# Interface replacements in a minibinder against a ChrR-like cupin

The starting design is a 67-residue helical minibinder that rests its first helix, third helix and C-terminal loop against a ChrR-like cupin domain-containing protein from the Fusarium fujikuroi species complex. All structures and binding effects described here are computed, and confirming them would take experiments.

Target sequence: MATTTQTITTIASTSKKEELKERADQAAVPDDLVVPGIFDSECDERLWVPQAPDVWFRPLLLSVSGCYFVNILRVRRSGILSRHRHAGCVHATVLKGRWHYLEHPWWATEGGYVFEPPGDIHTLEVPEDVKEMVTMFHVTGAYIYVDPDGNPVGVEDVFSKLDKARKHYEAVGLGASFADQFVR

Starting binder sequence: GKKDDEEIERRIRALRRYLKSMGVSDEESEKVVSEVEEKFEKGDMTAHEKTRVIFRVLMEYGLFEPI

Backbone model:
């Protein structure tokens, strides 16, 4: 017992000194995440995770530690997409095309930025003349699909997005762990 | 006002586009649209109330897709 304790202490002391030296240079923060080509909706098709017919998402950041995600939504159909409530705030940057919520008079236009406080129930619509809509969404918390009376019928959060991405990347030959690069 | 009428027209166009994307016949689409328009005429509604009406009518016709 005492000999084992001394040996462990000695080994830990030496390793800790070297670990502390390396930590002074790098270990204070998580690694950066750099994703190029966010304007390219025609990038490697395998990157696009199906969400619904003619609707895909492409992960940029899956922050499990912060309970939020950033993804690019690509829509190649017009019309109503979904009715939902946001349980957290949303930041949207429109990369291509335009969209609006039926419940509000404003439009999210190409090159524009939208900040959405939490709590609203809204319905995204892509107008008929828009052949492709591409928006980077930073979604805090979750979005909750609702029925007409506002009752929850489904949820999307960082964990469901990660699961969907892992399943899709496995199915297309990139491997499920390909999604893990976006996790922080 | 005039902006309210434009909002209603946009909603009806969006509804028609949705019904077309679902493969709904012109005949059934006109039934859905007519019912929504009738409900819109019954009183002042907020934008949220109008959208709720659209989805309730879609649900009645078995055309609501929640996700």
């Amino acid at each position: 017992m005492a000999t084992t304790t001394q040996t462990i202490t000695t080994i830990a002391s030496t390793s800790k000194k070297e670990e502390l030296k390396e930590r002074a240079d790098q270990a204070a923060v998580p690694d950066d995440l750099v994703v190029p080509g966010i304007f390219d909706s025609e990038c490697d098709e395998r990157l696009w995770v199906p969400q619904a017919p003619d609707v895909w998402f492409r992960p940029l950041l899956l922050s499990v530690s912060g309970c939020y995600f950033v993804n690019i939504l690509r829509v190649r159909r017009s019309g109503i997409l979904s009715r939902h409530r946001h349980a957290g705030c949303v930041h949207a940057t429109v990369l291509k095309g335009r969209w609006h919520y039926l419940e509000h008079p404003w439009w999210a236009t190409e090159g524009g930025y939208v900040f959405e406080p939490p709590g609203d129930i809204h319905t995204l619509e892509v107008p008929e003349d828009v052949k492709e809509m591409v928006t980077m969404f930073h979604v805090t918390g979750a979005y909750i699909y609702v029925d007409p009376d506002g009752n929850p019928v489904g949820v999307e959060d960082v964990f469901s997005k990660l699961d969907k991405a892992r399943k899709h990347y496995e199915a297309v030959g990139l491997g499920a762990s390909f999604a893990d690069q976006f996790v922080r | 006002g005039k902006k309210d009428d434009e909002e209603i027209e946009r909603r009806i166009r969006a509804l028609r586009r949705y019904l077309k994307s679902m493969g709904v016949s012109d005949e059934e689409s006109e039934k859905v649209v007519s019912e929504v328009e009738e409900k819109f005429e019954k009183g002042d509604m907020t934008a949220h109330e109008k959208t709720r009406v659209i989805f309730r009518v879609l649900m009645e016709y078995g055309l609501f897709e929640p996700i």

In binder helix 1, Arg11 meets target Leu102, Ala14 and Arg17 meet target Glu125, and Tyr18 lies against target Ile80. In helix 3, His48 hydrogen-bonds to target Asp120, Phe55 sits among target Arg83, Thr123 and Pro148, and Arg56 forms a salt bridge with target Asp149. The binder's terminal loop runs past target Tyr145, Asp147 and Val153. Each design is made from, and compared with, the best so far, called the incumbent.

Design 1. R11K/A14K/T51S/R52H is predicted to bind far worse than the starting design. The original residues touch target Leu102, Glu125, Glu103 and Pro148, respectively, but the variant cannot be placed reliably on the target. With no new contacts to inspect, the loss cannot be traced to any one replacement.

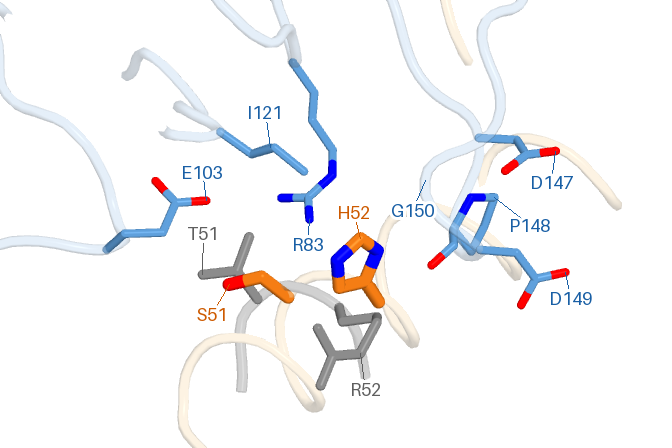
R52H and T51S near target Arg83, Glu103 and Pro148, with old side chains in gray, new ones in orange and target residues in blue. Here and below, any dashes link polar atoms that lie close in one sampled model; only those that persist from model to model count as bonds in the text.

Design 2. With S21N, predicted affinity increases greatly. Ser21, in binder helix 1, only grazes target Arg77, whereas asparagine hydrogen-bonds to the backbone of target Ser78. Its longer amide side chain probably reaches a loop backbone that serine cannot. Binder Arg10 and Arg17 also gain contacts with target His100 and Gly79, respectively. This design becomes the incumbent.

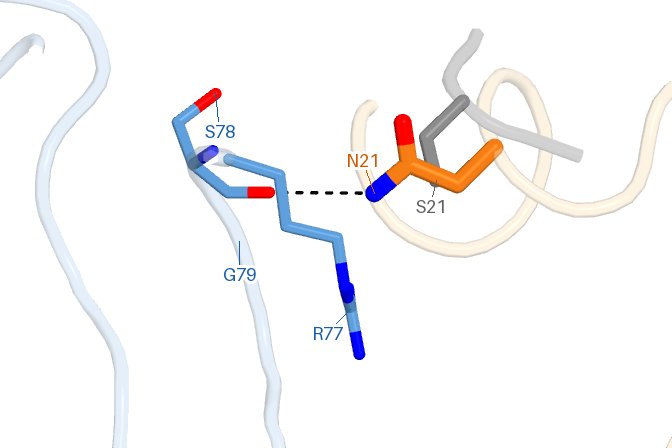
S21N beside target Arg77, Ser78 and Gly79.

Design 3. P66K is predicted to be neutral. In the binder's terminal loop, lysine keeps proline's contact with target Val153 and adds one with target Tyr145. The extra packing brings no evident advantage, and Pro66 stays.

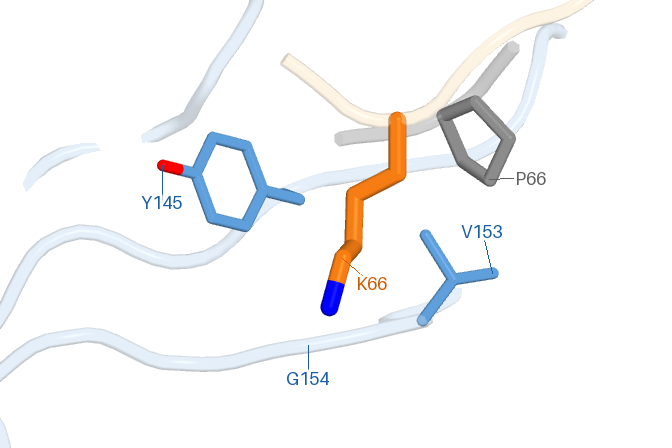
P66K with target Tyr145, Val153 and Gly154.

Design 4. R10Q/Y18F/F55W/F64A is computed to be strongly unfavorable. It alters the binder's Arg10 contact with target His100 along with its aromatic packing: Tyr18 and Phe55 around target Ile80, and Phe64 on target Asp147 and Pro148. No dependable bound arrangement emerges, so the individual effects remain unknown, and all four replacements are dropped.

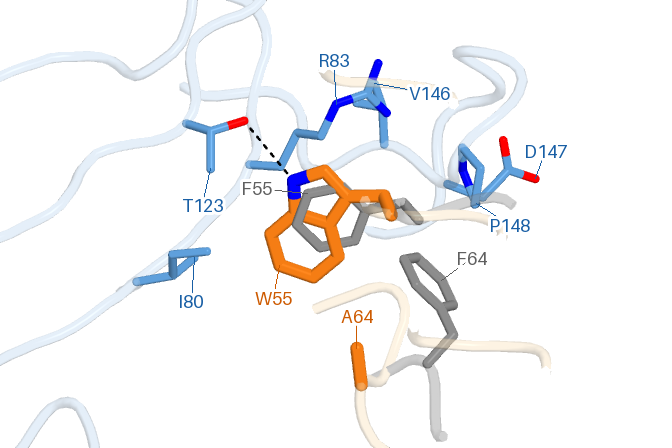
F55W and F64A near target Ile80, Arg83, Asp147 and Pro148.

Design 5. R11F is predicted to improve binding. Arg11, in binder helix 1, hydrogen-bonds to the backbone of target Leu102; phenylalanine instead packs against that leucine, which binder Thr51 now touches too. Covering this nonpolar side chain plausibly repays the lost hydrogen bond. The new incumbent carries R11F/S21N.

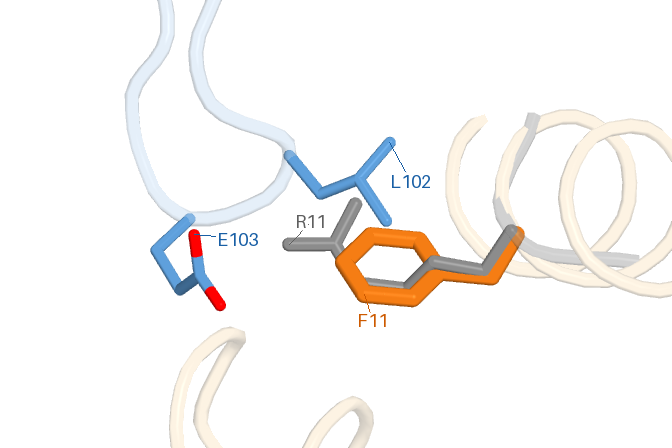
R11F beside target Leu102 and Glu103.

Design 6. Predicted affinity decreases with A14T. Ala14, in binder helix 1, fits against target Ile80 and Leu102. Threonine keeps both contacts and adds a hydrogen bond to target Glu125, but binder Arg10 loses its hold on target His100 and the Leu102 backbone. The branched side chain may displace the helix, so that a local gain costs more nearby. Ala14 is retained.

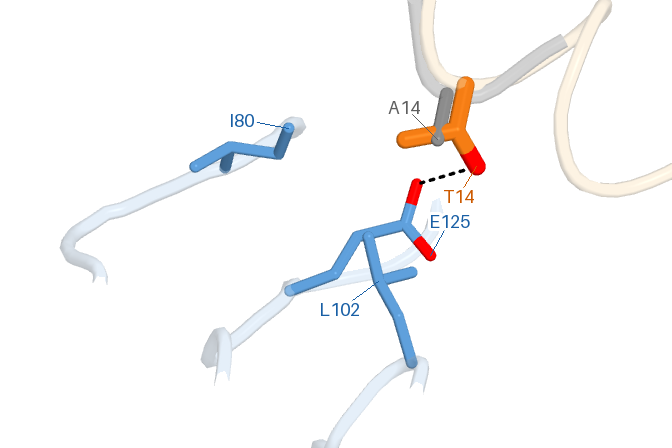
A14T among target Ile80, Leu102 and Glu125.

Design 7. R13P/R17A/Y18F/N21H, all in helix 1, is predicted to impair binding severely. Ala17 gives up arginine's contacts with target Ser78 and Gly79 and its salt bridge to target Glu128. His21 bonds to target Arg77 in place of Ser78, while Phe18 still meets target Ile80. Farther away, binder Phe55 and Phe64 lose contact with target Pro148. Pro13 makes no lasting contact but could distort the helix, since proline lacks a backbone amide hydrogen. These possible causes cannot be separated, and the incumbent stands.

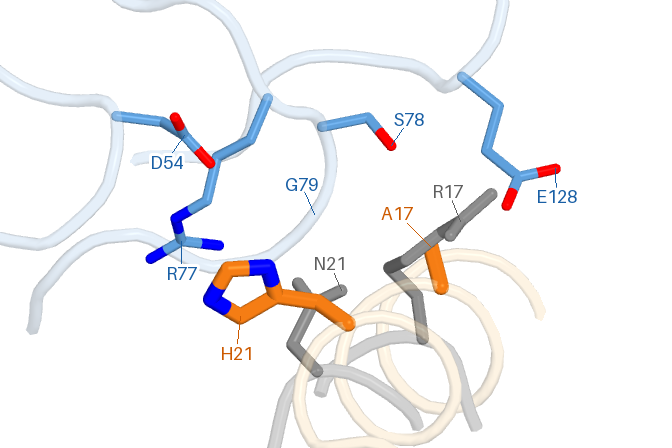
R17A and N21H near target Arg77, Ser78, Gly79 and Glu128.

Design 8. F55M is predicted to be deleterious. Phe55, in binder helix 3, touches target Ile80, Arg83, Thr123 and Pro148, of which methionine keeps only Arg83 and Pro148. The lost packing may matter in this incumbent, or the flexible chain may be costly to hold still. Phenylalanine is kept.

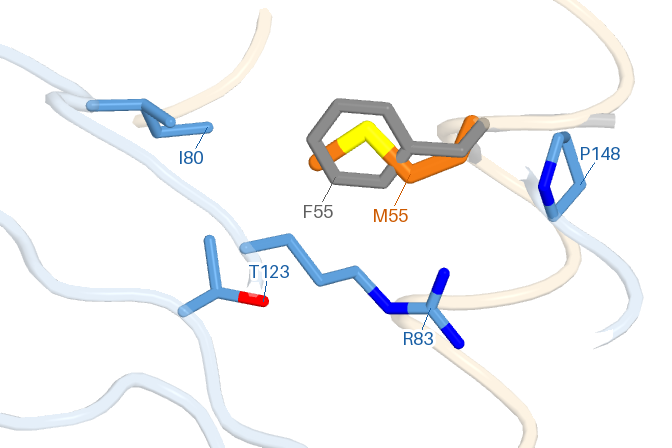
F55M with target Ile80, Arg83, Thr123 and Pro148.

Design 9. R10Y/M59W/F64Y/P66K is predicted to bind better. Where Arg10 meets target His100 and the Leu102 backbone, Tyr10 hydrogen-bonds to target His100 and Glu125 and lies against both, as well as Leu102 and Trp107. A ring tipped with a hydroxyl seems well suited to this partly polar patch. In helix 3, Trp59 extends methionine's contact with target Pro148 to Asp147. In the loop, Tyr64 leaves those two residues for target Val153 and a hydrogen bond to the Val146 backbone, while Lys66 bonds to the backbone of target Val153. Binder Phe55 loses target Pro148, and binder Ile67 gains target Ala52. No single replacement can be credited, and all four pass into the incumbent.

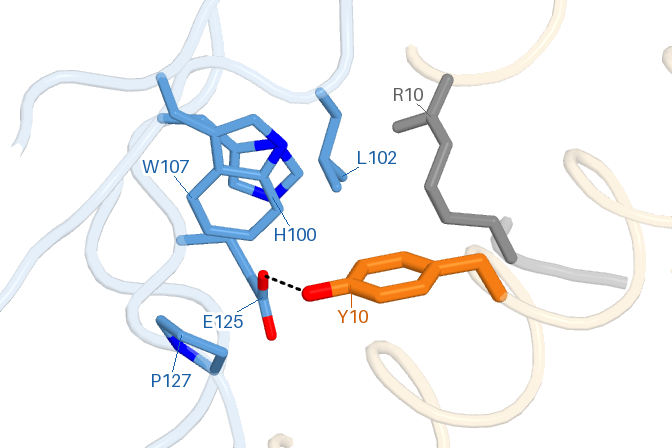
R10Y among target His100, Leu102, Trp107 and Glu125.

Design 10. R17M leaves predicted affinity about the same. Methionine loses arginine's hydrogen bond to target Ser78, but still lies along Ser78 and Gly79 and also touches target Glu128. A long side chain may be enough at this helix 1 position, with or without charge. Arg17 stays.

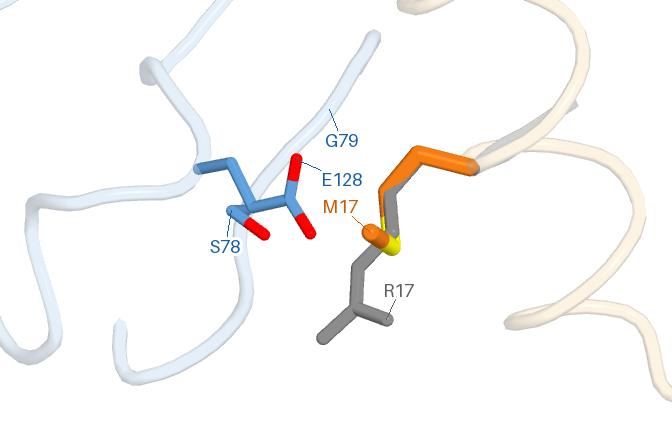
R17M beside target Ser78, Gly79 and Glu128.

Design 11. T51V is computed to be neither favorable nor unfavorable. Valine resembles threonine in shape and preserves the packing of helix 3 on target Leu102 and Glu103. The hydrogen bond to Glu103 disappears, as does the contact of binder Arg17 with target Gly79, which suggests that neither contributes much on balance. The incumbent is unchanged.

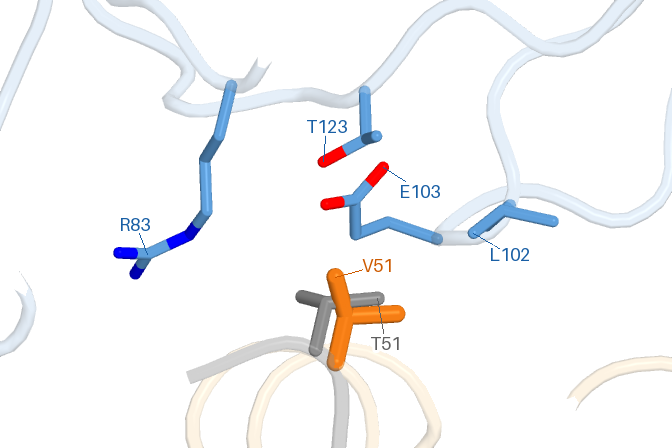
T51V near target Arg83, Leu102, Glu103 and Thr123.

Design 12. With F11Y/R56W/W59K/I67Y, predicted affinity decreases sharply. Tyr11 adds a hydrogen bond to the backbone of target Leu102, but the other replacements all remove interactions. Trp56 cannot form arginine's salt bridge with target Asp149, and Lys59 loses target Asp147. At the binder's terminus, Tyr67 lacks isoleucine's packing on target Leu81 and its backbone hydrogen bonds to target Ser82 and Tyr145. Any of these losses could contribute, and the set is discarded.

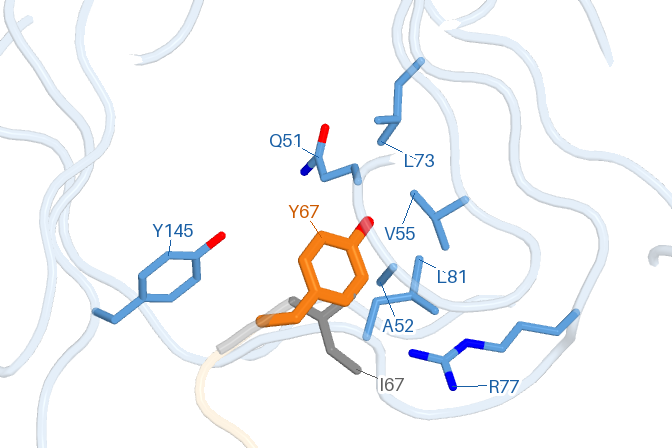
I67Y among target Ala52, Leu81 and Tyr145.

Design 13. F55A is predicted to bind about as well as the incumbent. Alanine loses target Ile80 and Thr123, keeps Arg83 and picks up Pro148. Methionine has these same partners in design 8, where binding is predicted to be worse, so the contacts do not explain the difference. The replacements from design 9 may have made the ring dispensable, or alanine's strong preference for helices may compensate. Phe55 remains.

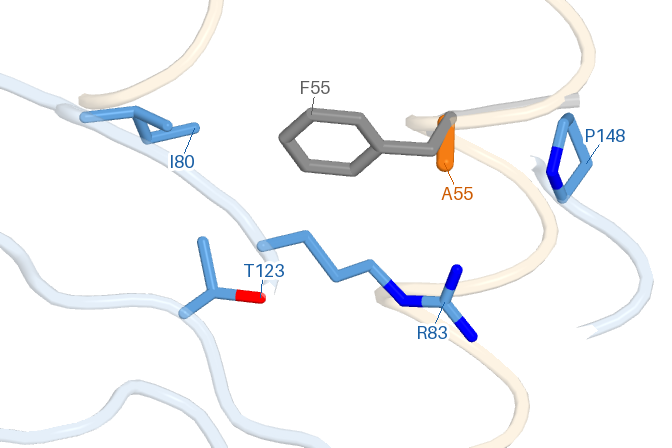
F55A with target Ile80, Arg83, Thr123 and Pro148.

Design 14. Y10R/R52E/E65D/K66R is computed to be unfavorable. Returning to Arg10 forfeits tyrosine's hydrogen bonds to target His100 and Glu125 and its contact with target Trp107. In helix 3, R52E exchanges one like-charge neighbor, target Arg83, for another, target Asp149. Arg66 reproduces lysine's contacts, and position 65 has no stable partner either way, though binder Ile67 loses its bond to target Ser82. The loss of Tyr10 is a plausible cause but is not tested alone. The incumbent stands.

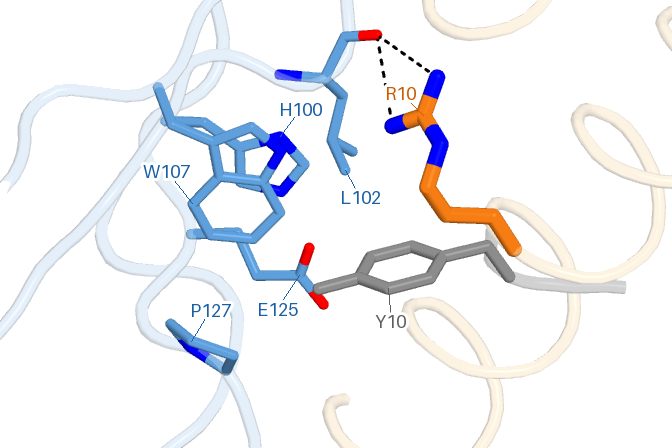
Y10R among target His100, Leu102, Trp107 and Glu125.

Design 15. E9A is predicted to be neutral. Neither glutamate nor alanine at this helix 1 position engages the target consistently, which fits the lack of effect. Glu9 is kept.

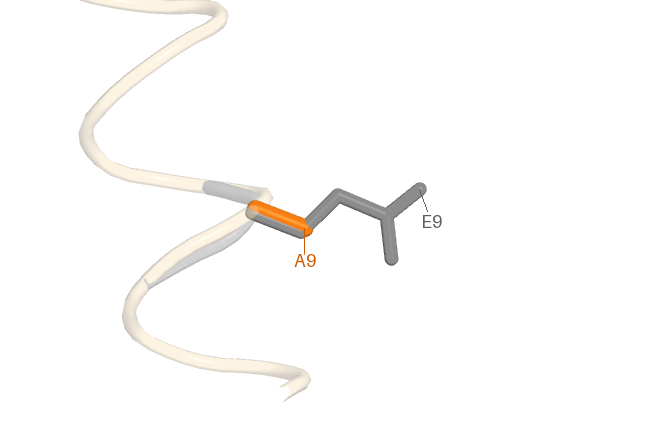
E9A, with no target residue near enough to be drawn.

Design 16. Predicted affinity is essentially unchanged by K66M. Methionine lies against target Tyr145 and Val153 as lysine does, without the hydrogen bond to the Val153 backbone. Together with design 3, this suggests that neither the bond nor the positive charge is important here. Lys66 stays.

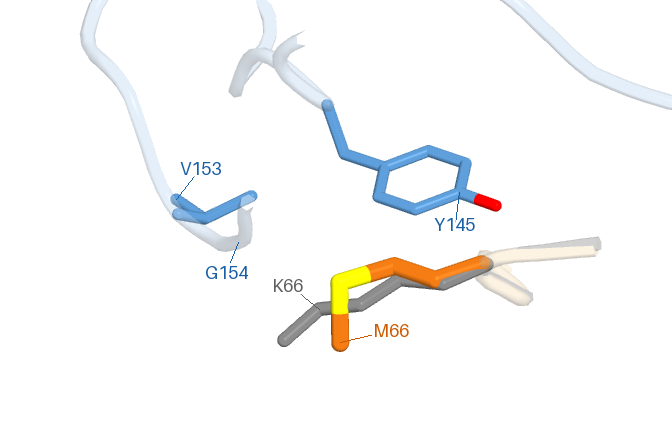
K66M with target Tyr145, Val153 and Gly154.

Design 17. E9A/V36A/Y64F/K66P is predicted to impair binding. Phe64 still touches target Val153 but lacks tyrosine's hydrogen bond to the Val146 backbone, and Pro66 keeps only target Tyr145. Binder Asn21 and Phe55 also lose contact with target Arg77 and Ile80, respectively. Positions 9 and 36 have no regular target partners, although V36A, in helix 2, might loosen the binder's own fold. The neutral single replacements at 9 and 66 point tentatively to Y64F or V36A. None is adopted.

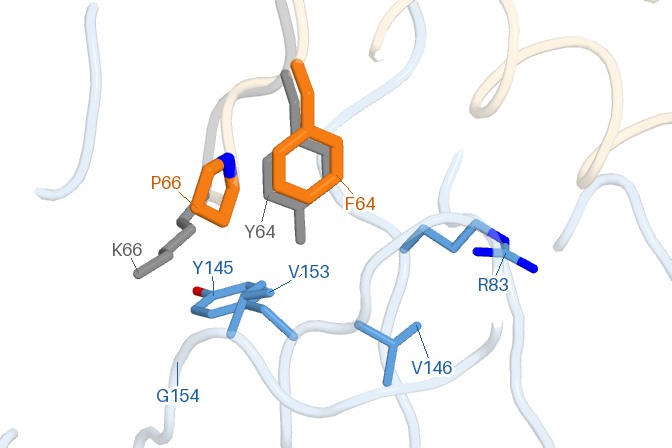
Y64F and K66P near target Tyr145, Val146 and Val153.

The best design overall is design 9, which carries R10Y/R11F/S21N/M59W/F64Y/P66K. It is predicted to bind far better than the starting design, and its interface is modelled with confidence.

Final binder sequence: GKKDDEEIEYFIRALRRYLKNMGVSDEESEKVVSEVEEKFEKGDMTAHEKTRVIFRVLWEYGLYEKI

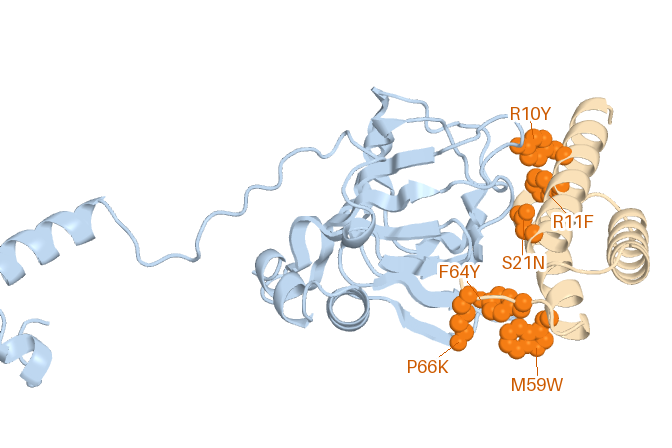
The final complex, with the target in pale blue, the binder in pale orange and side chains that differ from the start as orange spheres.

Against this target, the predictions most clearly favor two features of binder helix 1: asparagine at 21 to reach the backbone of target Ser78, and phenylalanine at 11 to cover target Leu102. Between them, small alanine is preferred to threonine at 14. Tyr10, Trp59 and Tyr64 are favored as part of a group, placing aromatic side chains that can also hydrogen-bond against the target's His100 and Glu125 patch and its Val146 to Pro148 segment.

The modelled interface also rests on binder Tyr18 against target Ile80, His48 against target Asp120, Arg56 against target Asp149 and Ile67 against target Leu81, although none is tested alone. There is more freedom at binder positions 17 and 66, which accept methionine, at 51, which accepts valine, and at 55, which accepts alanine in the final design despite disfavoring methionine earlier. The predictions argue against a larger, branched residue at 14 and, less directly, against proline within helix 1 or replacing several of these anchoring side chains at once. They favor an added hydrogen bond only when the surrounding fit is preserved.